# Editing a minibinder against a RidA family protein

An arginine on a helix of the target, a bacterial RidA family protein, lay at the center of this site, where it hydrogen-bonded to both backbone and side chains of an 87-residue minibinder. All structures and binding effects described here were predicted by computation, and none was measured.

Target sequence: MSDQGKSIREYLPGNERQTQRSYSPAVITTGGRTIYLAGFGGATDETGRSLAGDFDGQVRTAFNNIRKTLERAGATLENVVTMTVFVTDIKNGNRFVEIRKEFFPGGRYPGSALIGIKELARPEMMVEIQAIAVAD

Starting binder sequence: EPLYRFKAPNAKDSEGNEYVAVVEVYPLNSRKLVALISVYLKEGDKYVLTKYATVRLRKSESIEEFKEKIKKALKKLGLKGFEVELR

Predicted starting complex, target first:
């Protein structure tokens, strides 16, 4: 019988380029609950301030929104196994990967795709992140 | 909507940097709550999210016990000189 929703999470080692870009080639899980997150942006922070034009602020806010949502589900950012990242200007991609390192200390990075697109749902949005997590 | 909100509006670190902490409290399960702490550094007239923490609370605890746990978490983040206020 499987045990009580316990989960195991294993990271395939990334090569140098993958590690420098803050993602793993694969994350393998056994057991646990799968948490399918909505896409999260960060065009307004929780103080109510607009972050239009502030790419870094939008990224940090998006990750904080993901963190808070996961915590309400009994999980943490460490449980993120993969994400798809949409940016409206691919020139911001290098900044995104650097900021992402701050949210995954210890170098255990999720899987990732980083995609330049024309527009997001609101014109001030510069980034949106949709993730999947697996937790106990 | 969170069950409770708290704020620590005038926190400082050992180097004199000024912060505001915002806390939202949500249900977690039948016995516990989760306090979601977000900490913003004041840079001029802007606030930059720089730190965060999560604290488990029990539904059986008082508001004052919530404040004390939140205060301990903020101190672990290096903050001092603040009061935790229910909003």
């Amino acid at each position: 019988m499987s045990d009580q929703g316990k989960s195991i999470r294993e990271y395939l080692p990334g090569n140098e380029r993958q590690t420098q870009r803050s993602y793993s080639p694969a994350v393998i899980t056994t057991g646990g609950r799968t948490i399918y997150l909505a896409g999260f942006g960060g065009a307004t922070d929780e103080t109510g301030r607009s972050l239009a034009g502030d790419f870094d602020g939008q990224v940090r806010t998006a990750f904080n929104n993901i963190r808070k949502t996961l915590e309400r589900a009994g999980a943490t950012l460490e449980n993120v196994v993969t994400m798809t990242v949409f940016v409206t200007d691919i020139k911001n991609g290098n900044r995104f990967v650097e900021i992402r390192k701050e949210f995954f200390p210890g170098g255990r990075y999720p899987g990732s795709a980083l995609i330049g697109i024309k527009e997001l749902a609101r014109p001030e949005m510069m980034v949106e992140i949709q993730a999947i997590a697996v937790a106990d | 909507e969170p069950l409770y909100r708290f704020k620590a509006p005038n926190a400082k670190d050992s180097e004199g940097n000024e912060y505001v902490a915002v806390v939202e409290v949500y249900p977690l399960n039948s016995r516990k709550l989760v306090a979601l702490i977000s900490v913003y550094l004041k840079e001029g007239d802007k606030y930059v999210l720089t730190k965060y923490a999560t604290v488990r609370l029990r539904k059986s605890e008082s508001i004052e016990e919530f404040k004390e746990k939140i205060k301990k978490a903020l101190k672990k983040l290096g903050l001092k000189g603040f009061e935790v206020e229910l909003r």

The binder laid strands 2, 3 and 4 against the target helix bearing Asn64, Arg67, Lys68, Glu71 and Arg72, and reached a target loop at Glu46 and Thr47. Target Arg67 was the central arginine, bonded to the backbone of binder Ile37 and Ala53 as well as to binder Ser38 and Thr54. Each candidate was made from the incumbent, the best design so far, and compared with it.

## Candidate 1: V22R/V34Y/Y40R

Binder Val22, on strand 2, grazed target Glu46. On strand 3, Val34 rested against target Glu71, while Tyr40 hydrogen-bonded to target Glu46 and lay against it and Thr47. The candidate ranked far worse and had no reliable predicted placement. Arginines near a glutamate might seem attractive, but they may have been a poor substitute for the tyrosine's ring and hydroxyl. The three edits could not be judged separately.

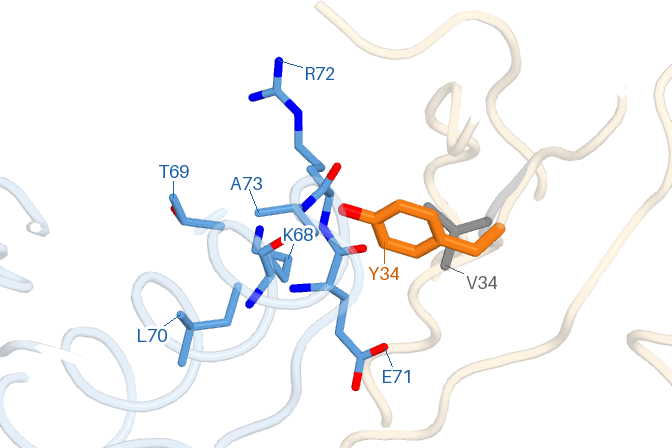
V34Y on the incumbent's pose near target Lys68, Glu71 and Arg72, with the old side chain gray, the new one orange and target residues blue. In every panel, a dashed line is a polar contact in that particular model; a bond that most other predictions lack is treated as absent in the text.

## Candidate 2: Y52Q

Binder Tyr52, on strand 4, lay against target Arg67 and Phe103. Glutamine there was predicted to impair binding severely, and the binder's position became uncertain. An aromatic ring offers a broad surface to both an arginine and a phenyl ring, which a flexible polar amide probably could not supply.

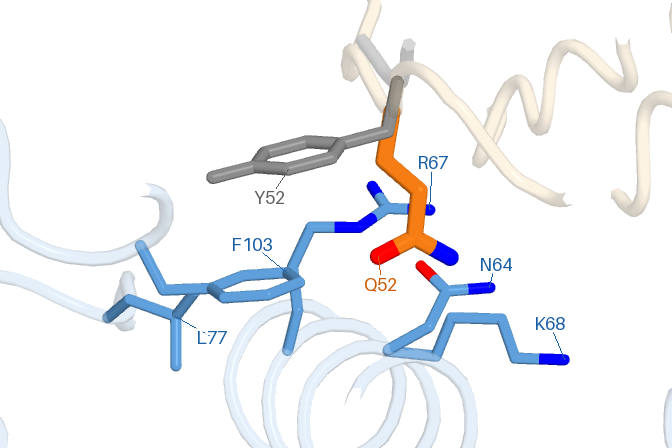
Y52Q on the incumbent's pose, beside target Arg67 and Phe103.

## Candidate 3: L36F/S38E/L49M

On binder strand 3, Leu36 nestled against target Lys68, Glu71 and Arg72, and Ser38 hydrogen-bonded to target Glu46, Asn64 and Arg67. Binder Leu49, on strand 4, contacted target Arg60 and Asn64. By the score, this combination was far inferior. No dependable complex emerged. Glutamate may have crowded the serine's space and repelled target Glu46, though the other edits could also have contributed.

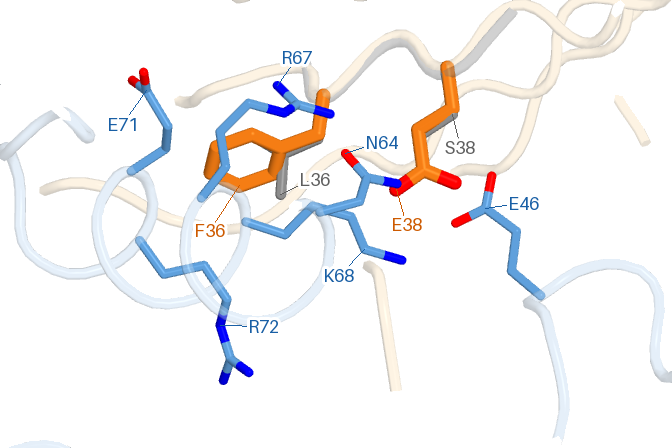
S38E and L36F on the incumbent's pose, among target Glu46, Asn64, Arg67 and Lys68.

## Candidate 4: L36G/I37V/Y40F

These edits all fell on binder strand 3, where Leu36 met the target helix, the Ile37 backbone bonded to target Arg67, and Tyr40 bonded to target Glu46. Together they were predicted to diminish binding greatly, leaving no trustworthy contacts to inspect. Glycine removed a packing side chain and tends to loosen strands, while phenylalanine lacks tyrosine's hydroxyl. Either loss could have mattered.

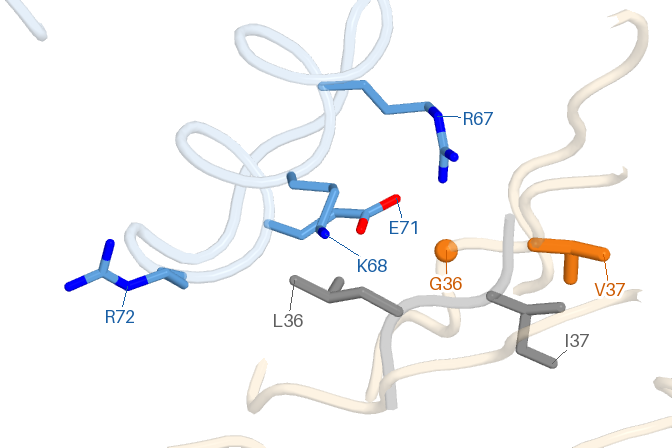
L36G and I37V near target Arg67, Lys68, Glu71 and Arg72.

## Candidate 5: S38N

Binder Ser38 sat where target Glu46, Asn64 and Arg67 converged. With asparagine as the only edit, the design ranked far worse and could not be placed with confidence. Since asparagine also forms hydrogen bonds, polarity alone was apparently insufficient. The junction probably required serine's short reach.

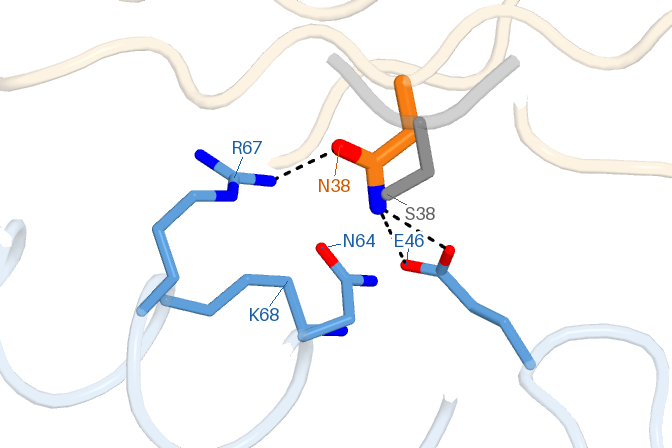
S38N among target Glu46, Asn64, Arg67 and Lys68.

## Candidate 6: E24N/L36F/L49V

Binder Glu24, on strand 2, formed a salt bridge with target Lys68 but also lay near the like-charged target Glu46. Binder Leu36 and Leu49 leaned on the target helix. The edits were predicted to impair binding heavily, and the bound arrangement was unresolved. Any relief of repulsion may have been outweighed by removing the bridging charge and reshaping both leucines.

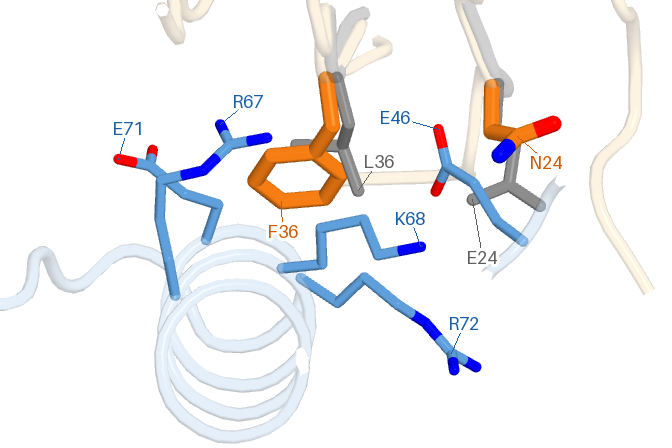
L36F and E24N on the incumbent's pose, near target Glu46, Lys68 and Glu71.

## Candidate 7: E24Q/L36K/Y52S

Binder Glu24 paired with target Lys68, binder Leu36 touched that same lysine, and binder Tyr52 covered target Arg67 and Phe103. The candidate proved far inferior by the score, with no convincing docking geometry. Losing the ring at 52 was a plausible cause, given Y52Q, and a lysine beside target Lys68 and Arg72 may have added repulsion.

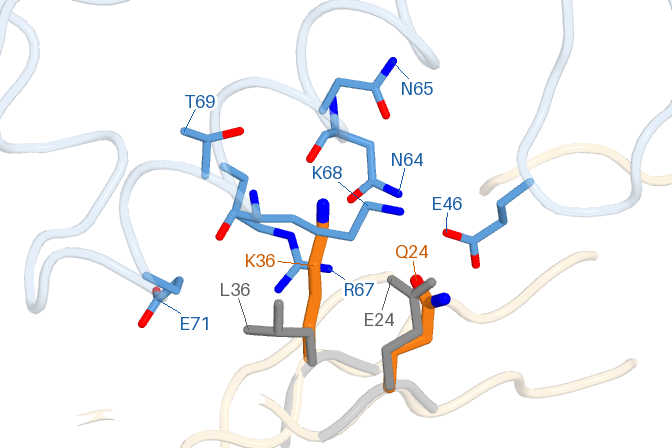
E24Q and L36K on the incumbent's pose, near target Glu46, Lys68 and Glu71.

## Candidate 8: Y26W

Binder Tyr26, on strand 2, rested on target Arg72. Tryptophan was predicted to improve binding, and Y26W was carried forward in the new incumbent. Trp26 kept the same partner, so the gain probably came from the larger indole covering more of the arginine.

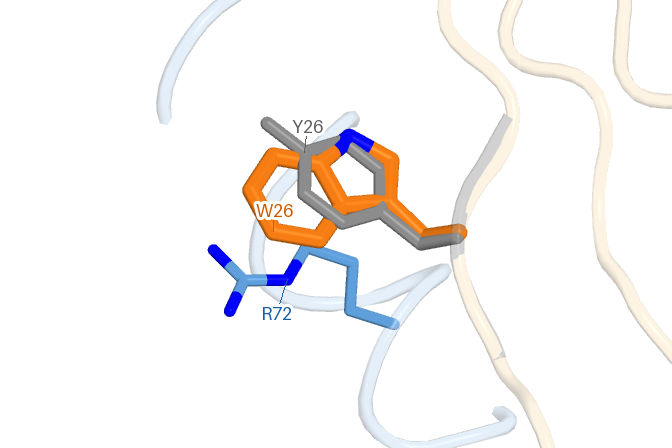
Y26W beside target Arg72.

## Candidate 9: D45A

Asp45, in a binder loop, made a backbone hydrogen bond with target Arg49. The alanine candidate ranked about the same and was not kept. Ala45 only brushed that arginine, which suggested that the loop's hydrogen bond contributed little.

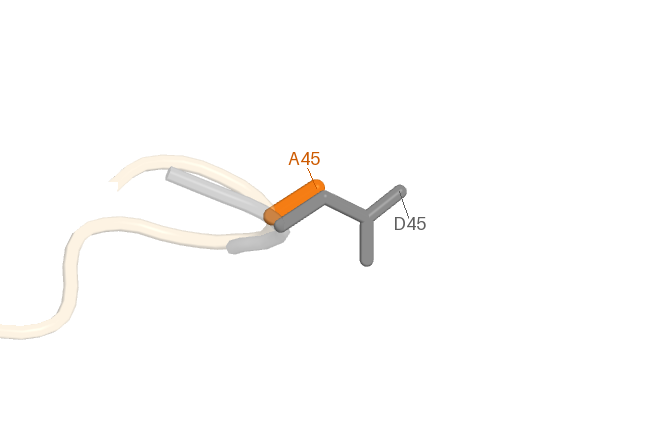
D45A, with no target residue close enough to be drawn.

## Candidate 10: S38D/V48K/Y52F

Binder Ser38 bonded to target Glu46, Asn64 and Arg67. On binder strand 4, Val48 skimmed target Arg60 and Tyr52 contacted target Arg67 and Phe103. Binding was predicted to diminish sharply.

Asp38 kept a hydrogen bond to target Asn64 and made salt bridges with Arg67 and Lys68, but sat close to the target's negative Glu46. Lys48 had no steady partner, and Phe52 retained only target Arg67. Elsewhere, binder Glu24 lost its salt bridge, and binder Ile37 and Tyr40 lost their hydrogen bonds to the target. The new charge pairs seemed to come at the expense of the existing network, although no edit was isolated.

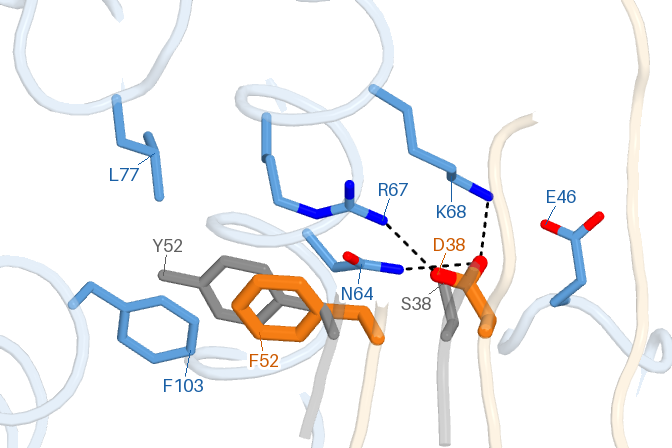
S38D and Y52F with target Glu46, Asn64, Arg67, Lys68 and Phe103.

## Candidate 11: A53Q

Binder Ala53, on strand 4, engaged target Arg67 through a backbone hydrogen bond. The glutamine candidate ranked worse. Gln53 lost that bond and made only glancing contact with the arginine. A side-chain edit can disturb a backbone interaction, here perhaps because added bulk shifted the strand.

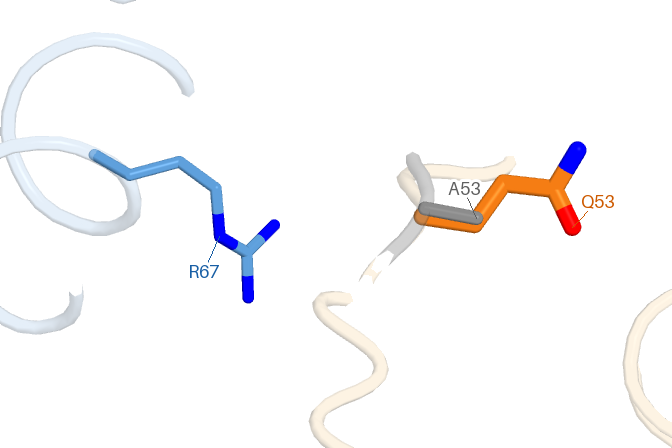
A53Q beside target Arg67.

## Candidate 12: S38N

Binder Ser38, still bonded to target Glu46, Asn64 and Arg67, was changed to asparagine, this time with Trp26 present. The edit was again predicted to impair binding severely, and no reliable pose resulted. The tryptophan apparently could not compensate for a poor fit at this junction.

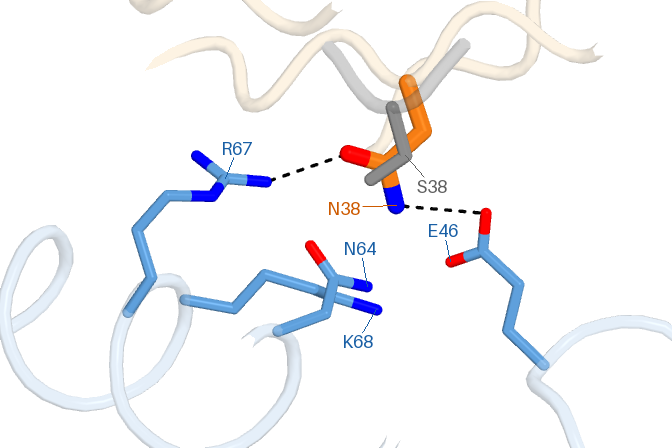
S38N surrounded by target Glu46, Asn64, Arg67 and Lys68.

## Candidate 13: L28N

Binder Leu28, on strand 2, lightly touched target Glu71, Arg72 and Gly74. Asparagine was inferior by the score. Asn28 grazed only target Arg72, and binder Leu49 lost its packing against target Arg60. New salt bridges, from binder Arg5 to target Glu46 and from binder Arg56 to target Glu71, did not make up the difference. This edge of the interface may have preferred a nonpolar side chain.

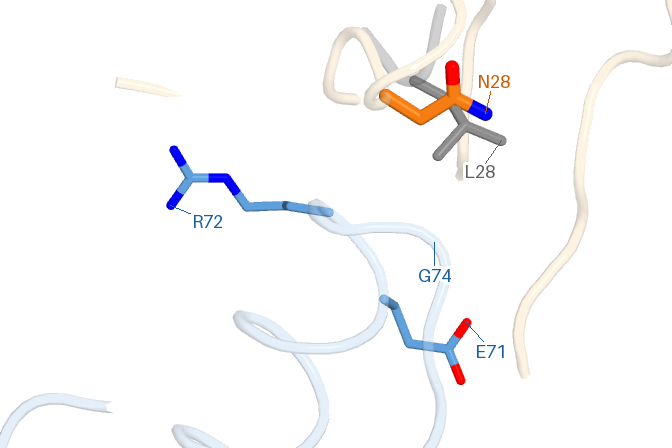
L28N near target Glu71, Arg72 and Gly74.

## Candidate 14: L28F/Y52W/K76E

Binder Leu28 had marginal contacts around target Gly74, and binder Tyr52 lay against target Arg67 and Phe103. Lys76, on binder helix 1, had no steady target contact. The edits were predicted to boost binding, and all three entered the incumbent.

Phe28 settled against target Gly74, Trp52 kept the tyrosine's partners, and Glu76 still lacked a target partner. Binder Leu36 also regained packing against target Arg72. Glycine leaves its backbone exposed to a flat ring, and the indole may have covered its partners better, but the credit could not be assigned to one edit.

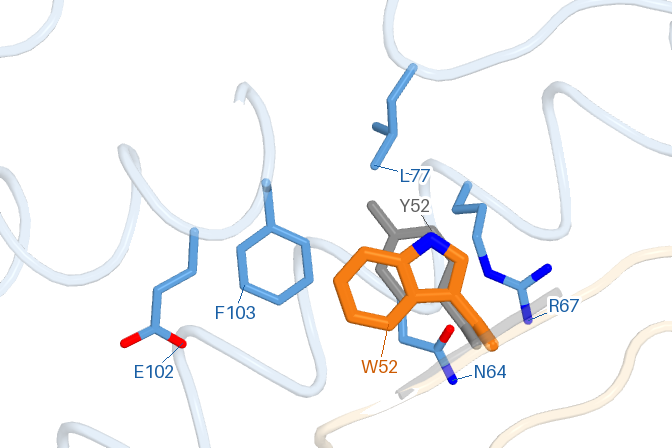
Y52W beside target Arg67, Glu102 and Phe103.

## Candidate 15: V22F

In this incumbent, binder Val22 packed against target Glu46. The phenylalanine candidate ranked better and became the incumbent. Phe22 reached both Glu46 and Thr47 of the target. Binder Tyr47 also gained contact with target Thr47, while binder Leu49 lost one with target Phe103. Fuller coverage of the target loop likely outweighed that loss.

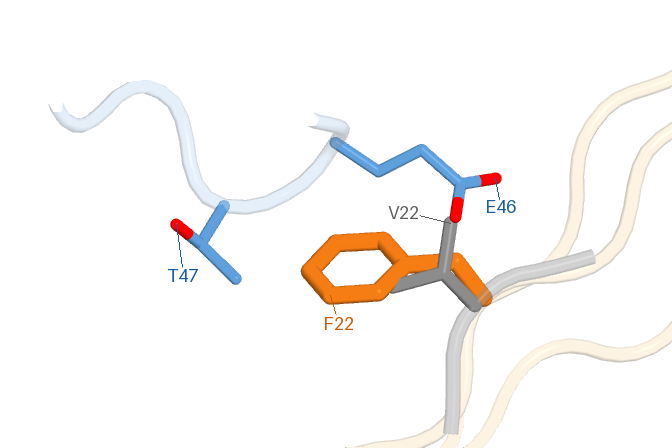
V22F next to target Glu46 and Thr47.

## Candidate 16: W26Y/Y47T/L49W

Binder Trp26 lay on target Arg72. On binder strand 4, Tyr47 contacted target Thr47 and Arg49, and Leu49 contacted target Arg60 and Asn64. This set ranked far worse.

Tyr26 still met target Arg72, and Trp49 added target Phe63 and Phe103 to the leucine's partners. However, the binder's new Thr47 only skimmed target Asp45 and Arg49, and binder Tyr40 lost its packing against target Thr47. Uncovering the loop and reversing Y26W probably cost more than anything Trp49 offered.

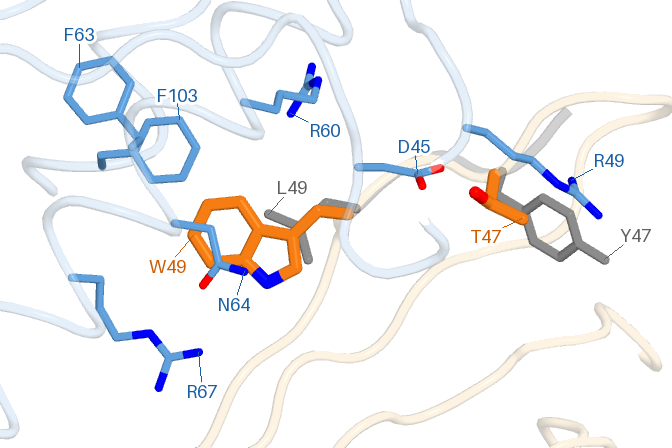
L49W and Y47T with target Asp45, Arg49, Arg60, Phe63 and Phe103.

## Candidate 17: F22Y/L36Y/L49Q

Binder Phe22 covered target Glu46 and Thr47, while binder Leu36 and Leu49 lay along the target helix near Lys68 and Asn64, respectively. The edits were predicted to diminish binding greatly, and the modelled complex was too uncertain to show why. Extra bulk at 36 and polarity at 49 were both possible causes.

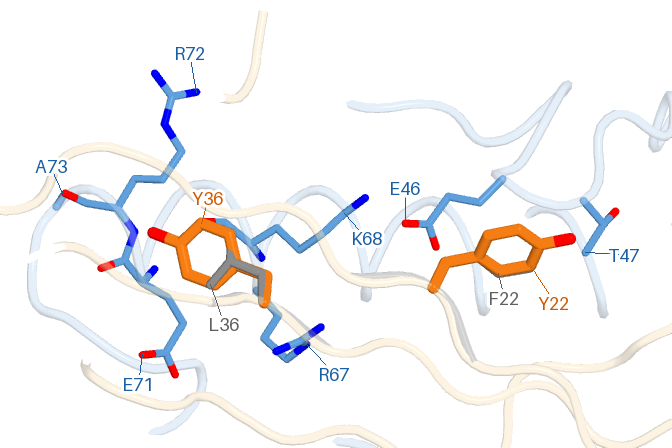
L36Y and F22Y on the incumbent's pose, near target Glu46, Thr47, Lys68 and Arg72.

## Candidate 18: R56H

Binder Arg56, on strand 4, just reached target Glu71. Histidine left predicted binding essentially unchanged, and the incumbent stayed. His56 made no persistent target contact, consistent with a peripheral position.

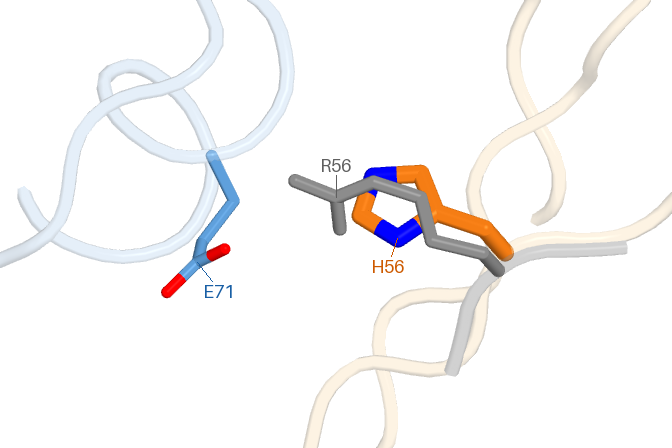
R56H near target Glu71.

## The resulting design

Candidate 15 was the best overall, carrying V22F/Y26W/L28F/Y52W/K76E. It ranked far better than the starting design, and its interface was predicted with confidence.

Final binder sequence: EPLYRFKAPNAKDSEGNEYVAFVEVWPFNSRKLVALISVYLKEGDKYVLTKWATVRLRKSESIEEFKEKIKKALKELGLKGFEVELR

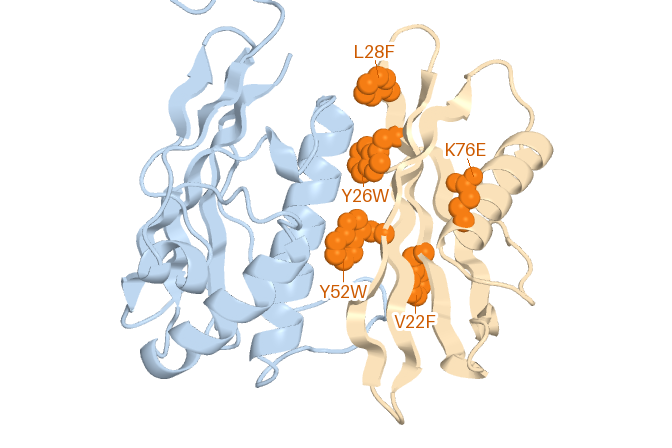
The final complex, with the target pale blue, the binder pale orange and side chains that differ from the start as orange spheres.

## What this target wants from a binder

The predictions favored a preserved polar core. Binder Ser38 fitted among target Glu46, Asn64 and Arg67, while binder Thr54 and the backbones of Ile37 and a small Ala53 held the same arginine. Binder Tyr40 bonded to target Glu46, binder Glu24 paired with target Lys68, and binder Leu36 and Leu49 lined the target helix. These last four were only edited in combinations, so their individual importance remained uncertain.

Around that core, the predictions favored broad aromatic side chains. Single edits supported binder Trp26 on target Arg72 and binder Phe22 on the target loop, which binder Tyr47 also covered. Binder Phe28 on target Gly74 and binder Trp52 on target Arg67 and Phe103 were favored as part of a group.

The predictions argued against larger or acidic residues at binder position 38, loss of the ring at 52, glutamine at 53 and asparagine at 28. The edits at binder positions 45 and 56 mattered little. Although the site was rich in charged residues, candidates that gained salt bridges ranked worse, and predicted binding improved when aromatic packing grew around an intact hydrogen-bond network.